A binder for this site on the damage-inducible protein DinB from Chryseobacterium has to grip a stretch made mostly of loop, where acidic side chains are interspersed with aromatic and aliphatic ones. Carboxylates and exposed backbone give up water when covered, so nonpolar contact has to be balanced with polar partners. All structures and binding effects described here are computed, and none has been measured.

Target sequence: MATTLIKDIIRQIHDLHDGDLWLDETFAKKIDQVNEIQAFTRPLPDLHSPAELLSHLIVWRRAVMGRLNGQVVRLELDDPSNWKTNDELRLAGWEALKKDFYQSKQEIIDLLNDKDDDYLDTFSVDYEKDFRYFLQGLVHHDLYHLGQLGISVKYLKK

Starting design, an 87-residue minibinder: HKSSRAAVSMYKIIVVMQQELAEVRELPLEKRPKRYADLKRRAARLLKNVRTYPTVDDEDRADLDRQVLEVQAAIERDDAEAAALAA

The binder's first helix runs along target residues Asp118 to Glu128. Its second helix faces target Glu128, and the loop that follows lies by target Asp121, Phe123 and Asp130. Each candidate carries one replacement in the binder and is compared with the working design, the best up to that point.

Y53W, in the binder's loop, is computed to be favorable. Tyr53 hydrogen-bonds to target Asp121 and Asp130. Tryptophan keeps the Asp121 bond and rests against Phe123 and Asp130. Binder Ala6 and Thr55 also gain hydrogen bonds to Asp121, while binder Arg5 and Ile13 lose touch with target Thr122 and Phe123, respectively. The larger ring may seat the binder better around Asp121. Trp53 enters the working design.

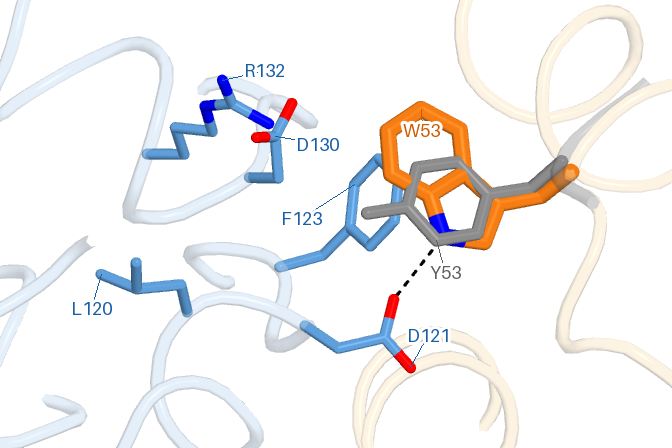
Y53W near target Asp121, Phe123 and Asp130, with the old side chain gray, the new one orange and target residues blue. Each close-up shows one of several predicted models, with close polar atoms joined by dashes; the text goes by what most predictions agree on, which may be fewer bonds.

With R5N, in the first helix, predicted binding is improved. Arg5 lies against target Asp118 and Tyr119 and forms a salt bridge with Asp118. Asparagine trades these for a hydrogen bond to the Asp118 backbone. A short, neutral amide plausibly costs less to hold in place than a long, charged chain. Asn5 is carried forward alongside Trp53.

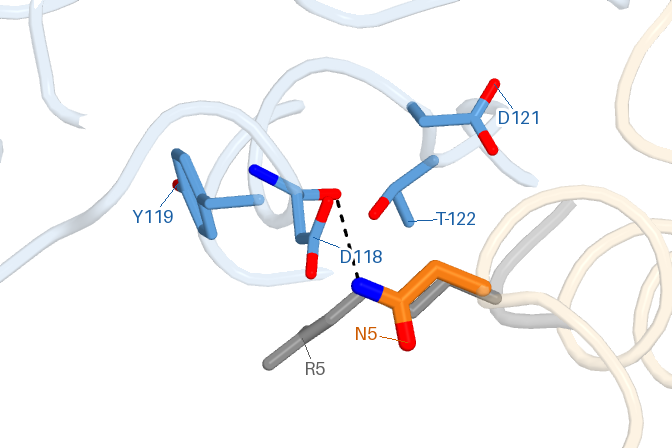
R5N beside target Asp118 and Tyr119.

I13M, farther along that helix, scores below the working design. Ile13 sits against target Ser124, Val125 and Glu128. Methionine exchanges Ser124 for Phe123, and binder Met17 loses contact with Glu128. The flexible chain may fit this surface less snugly than branched isoleucine, which stays.

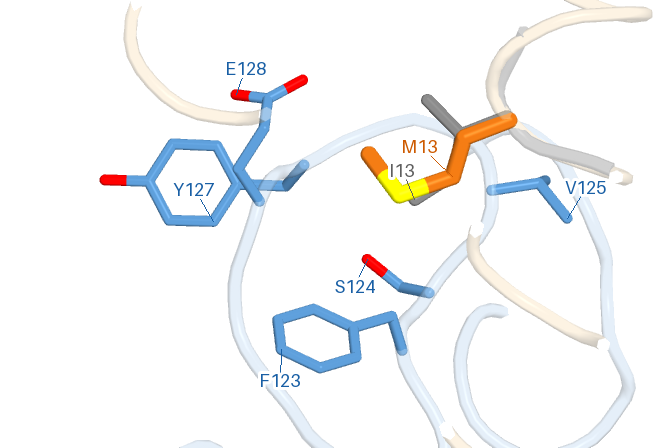
I13M among target Phe123, Ser124, Val125 and Glu128.

T55K, in the loop, is computed to be unfavorable. Thr55 touches target Asp121 and hydrogen-bonds to it, whereas lysine forms salt bridges with Asp118 and Asp121. Complementary charge looks attractive, but exposed ion pairs compete with water and apparently do not make up for the short hydrogen bond.

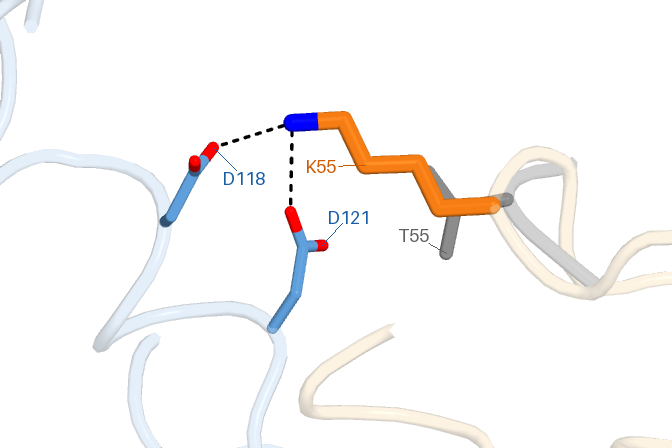
T55K near target Asp118 and Asp121.

T55V is predicted to be strongly damaging. Valine has nearly the shape of threonine, with a methyl in place of the hydroxyl, and it only grazes target Asp121. The backbone hydrogen bond from binder Ala6 to Asp121 also disappears. The hydroxyl thus seems important, with lysine's charge perhaps a partial substitute. Thr55 is kept.

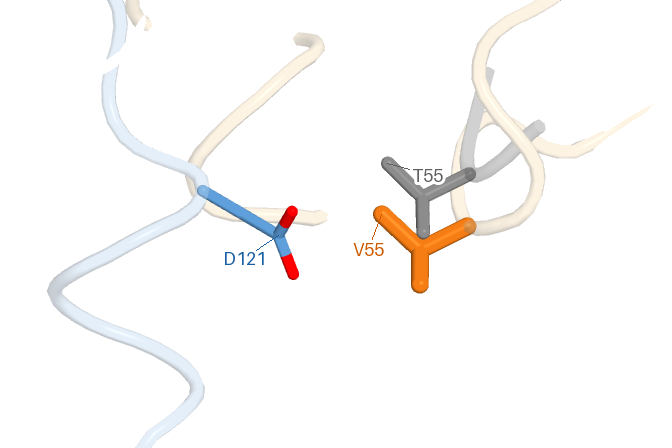
T55V next to target Asp121.

N5Y scores far below the working design. Asn5 bonds to the backbone of target Asp118, but the tyrosine variant cannot be placed reliably, so its contacts are unknown. The ring may be too bulky here.

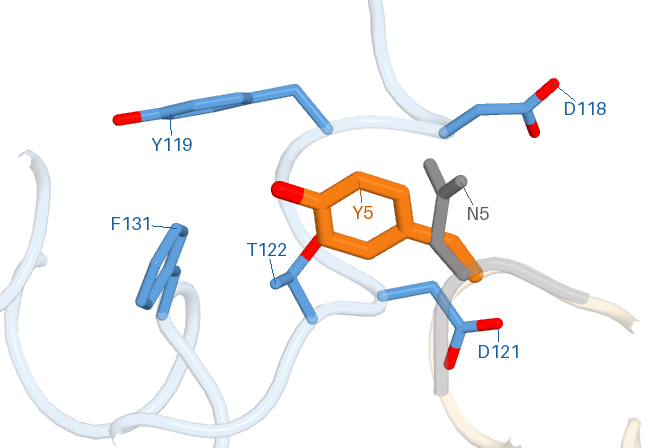
N5Y laid onto the earlier design's pose, near target Asp118, Tyr119 and Thr122.

For I13H, predicted binding is sharply reduced. Histidine leaves isoleucine's partners, target Ser124, Val125 and Glu128, for Asp126 and Tyr127, and binder Met17 again loses Glu128. A flat, polar ring is probably a poor match for the patch around Val125, which methionine still reaches.

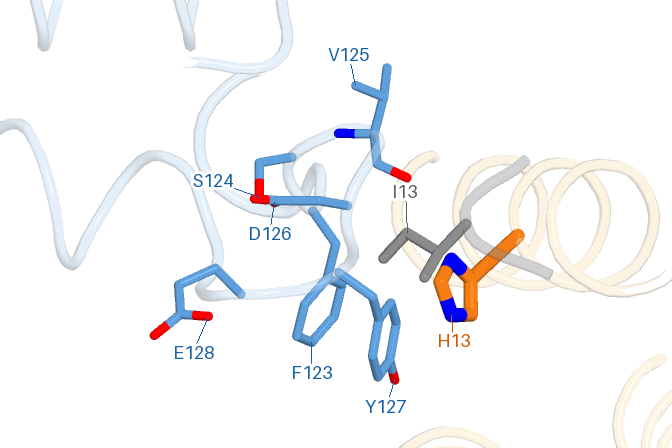
I13H along the target loop from Phe123 to Glu128.

A6L, in the first helix, is computed to be highly unfavorable. Ala6 nestles against target Asp121 and Phe123, close enough for a backbone-to-backbone hydrogen bond with Asp121. The leucine variant has no dependable binding geometry, which suggests that there is little room beyond a methyl group.

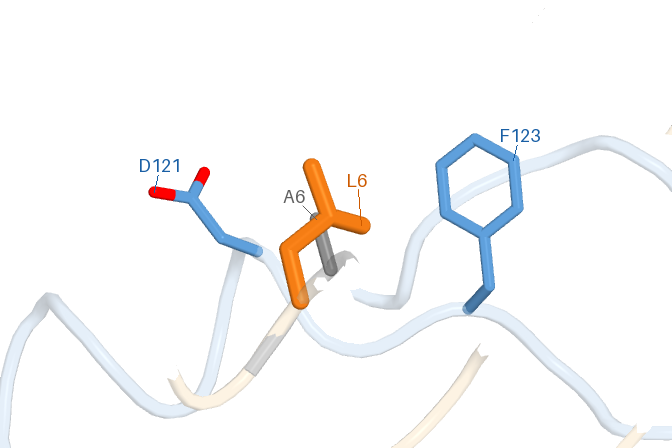
A6L facing target Asp121 and Phe123.

W53Y, which restores tyrosine with Asn5 now present, scores below the working design. Tyrosine hydrogen-bonds to target Asp121, Asp130 and Arg132, where tryptophan bonds only to Asp121. However, binder Thr55 loses its hold on Asp121, and the Ala6 side of the interface loosens there too. A residue's effect on its neighbors can apparently outweigh its own hydrogen bonds. Trp53 remains.

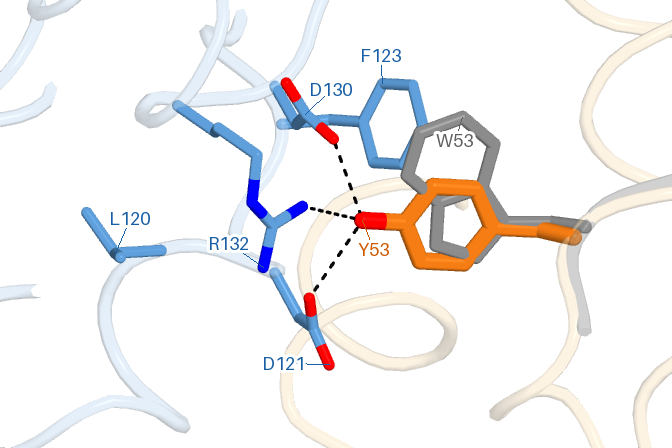
W53Y among target Asp121, Phe123, Asp130 and Arg132.

R45N, in the second helix, is predicted to be tolerated, with essentially no change. Asparagine still touches target Glu128 but lacks arginine's salt bridge to it, and binder Ile13 and Met17 lose their Glu128 contacts. The bridge may be dispensable because binder Arg42 also pairs with that glutamate. With nothing gained, the working design keeps Arg45.

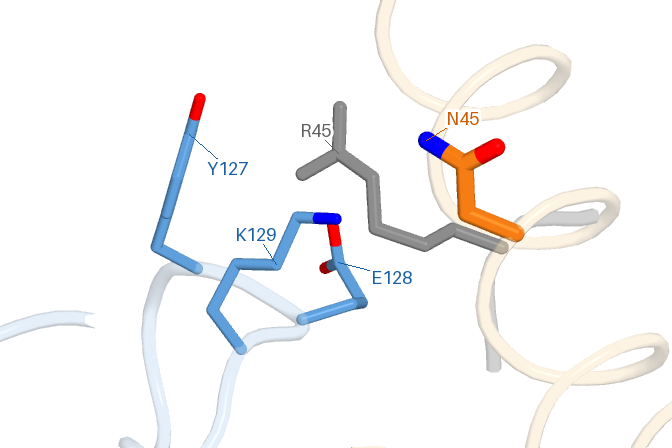
R45N near target Tyr127, Glu128 and Lys129.

Predicted binding is greatly reduced by S9V, in the first helix. Ser9 fits against target Thr122 and Phe123 and hydrogen-bonds to the Phe123 backbone. The valine variant's placement is too uncertain to read contacts from, but its side chain is bulkier and cannot donate a hydrogen bond.

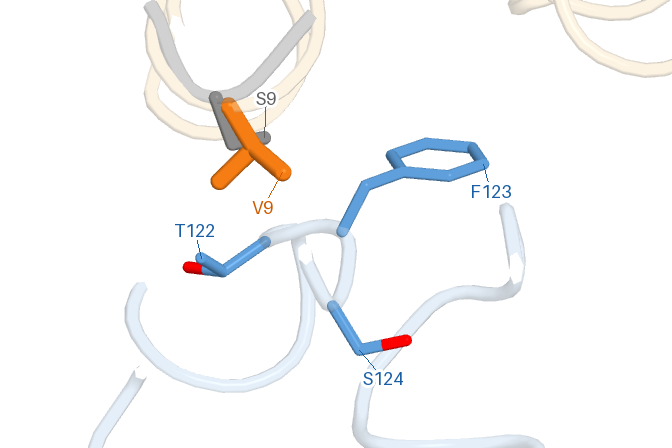
S9V laid onto the earlier design's pose, by target Thr122, Phe123 and Ser124.

N5H is computed to be unfavorable. Histidine touches target Asp118 without making asparagine's hydrogen bond to its backbone. Polarity alone seems insufficient, and the length and orientation of the donor probably matter.

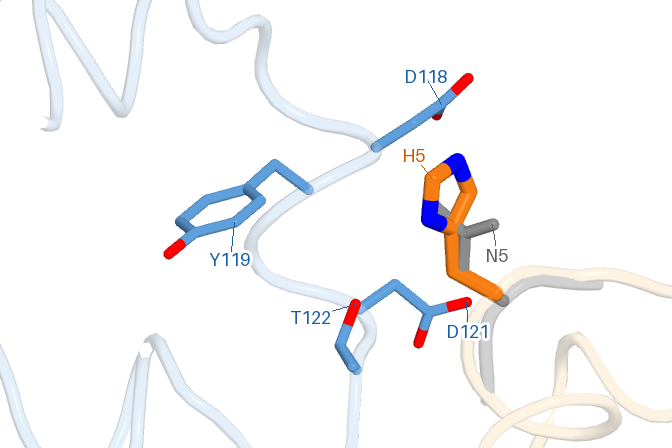
N5H beside target Asp118 and Tyr119.

W53L is predicted to be severely damaging. Leucine retains contact with target Phe123, but neither tryptophan's hydrogen bond to Asp121 nor its contact with Asp130. Binder Ala6 and Thr55 lose their hydrogen bonds to Asp121, and binder Asn49 loses its bond to the Glu128 backbone. Since tyrosine suffers less, the position appears to need an aromatic ring bearing a donor.

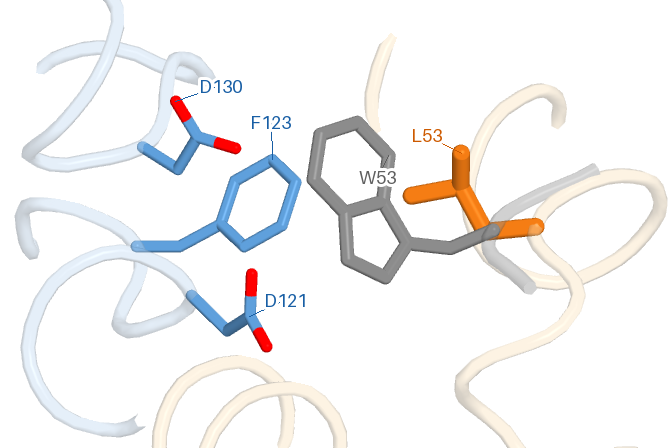
W53L near target Asp121, Phe123 and Asp130.

S9G falls far below the working design in score. Glycine removes the hydroxyl available to the target Phe123 backbone, and the resulting complex is again uncertain. Crowding cannot be the cause this time. The missing hydroxyl is what glycine and valine share, though glycine may also weaken the helix.

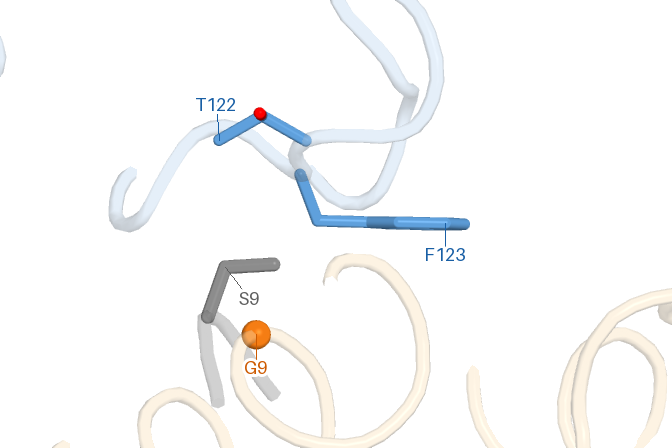
S9G opposite target Thr122 and Phe123.

With A6V, predicted binding is much reduced. Valine keeps alanine's contacts with target Asp121 and Phe123, including the backbone hydrogen bond, so the contacts do not explain the drop. Tight space would fit both this result and leucine's, and valine also suits helices less well than alanine.

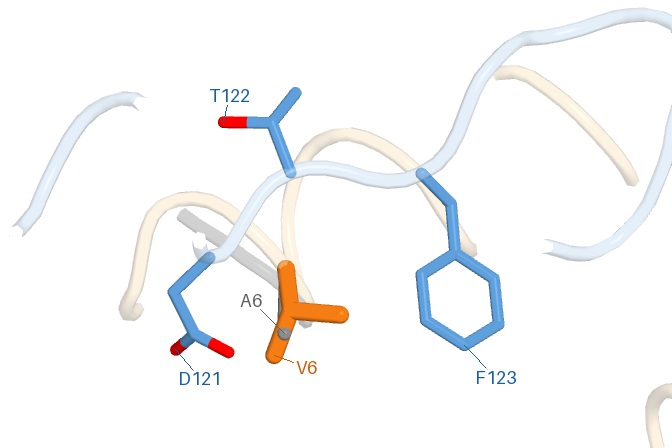
A6V against target Asp121, Thr122 and Phe123.

N5V scores below the working design. Valine touches target Thr122 instead of bonding to the Asp118 backbone, and binder Ala6 loses its backbone bond to Asp121. As with histidine, the loss of asparagine's hydrogen bond is a likely cause. Asn5 stays.

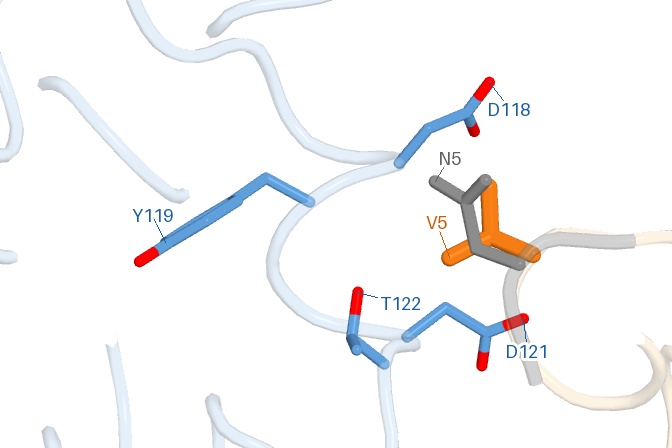
N5V near target Asp118, Asp121 and Thr122.

The best design overall carries Y53W and R5N. It scores far above the starting design, and its interface is predicted with confidence.

Final sequence: HKSSNAAVSMYKIIVVMQQELAEVRELPLEKRPKRYADLKRRAARLLKNVRTWPTVDDEDRADLDRQVLEVQAAIERDDAEAAALAA

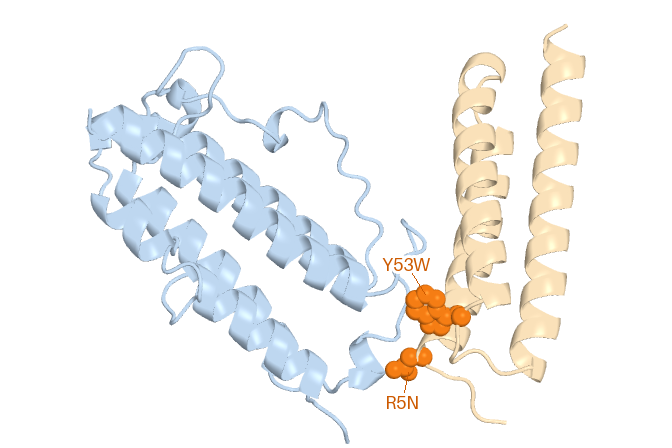
The final complex, with the target pale blue, the binder pale orange and the side chains that differ from the start as orange spheres.

The predictions favor a close fit around target Asp121 and Phe123, secured by neutral hydrogen-bond donors. On the binder, that means tryptophan at 53 and threonine at 55 for Asp121, asparagine at 5 for the Asp118 backbone, and serine at 9 for the Phe123 backbone. Position 6 is best kept as small as alanine, and position 13 suits branched, nonpolar isoleucine against target Val125. Binder Met10 and Asn49 also cover Phe123, while binder Glu20 and Asp38 pair with target Arg74 and binder Arg42 with Glu128, though these positions are untested.

The predictions disfavor extra bulk at 6, loss of the hydroxyl at 9 or 55, a ring at 5 or 13, and leucine in place of the aromatic at 53. Although the site is acidic, positive charge is no sure gain: the salt bridges at 5 and 55 score below short polar side chains, and the one at 45 makes no clear difference to predicted binding.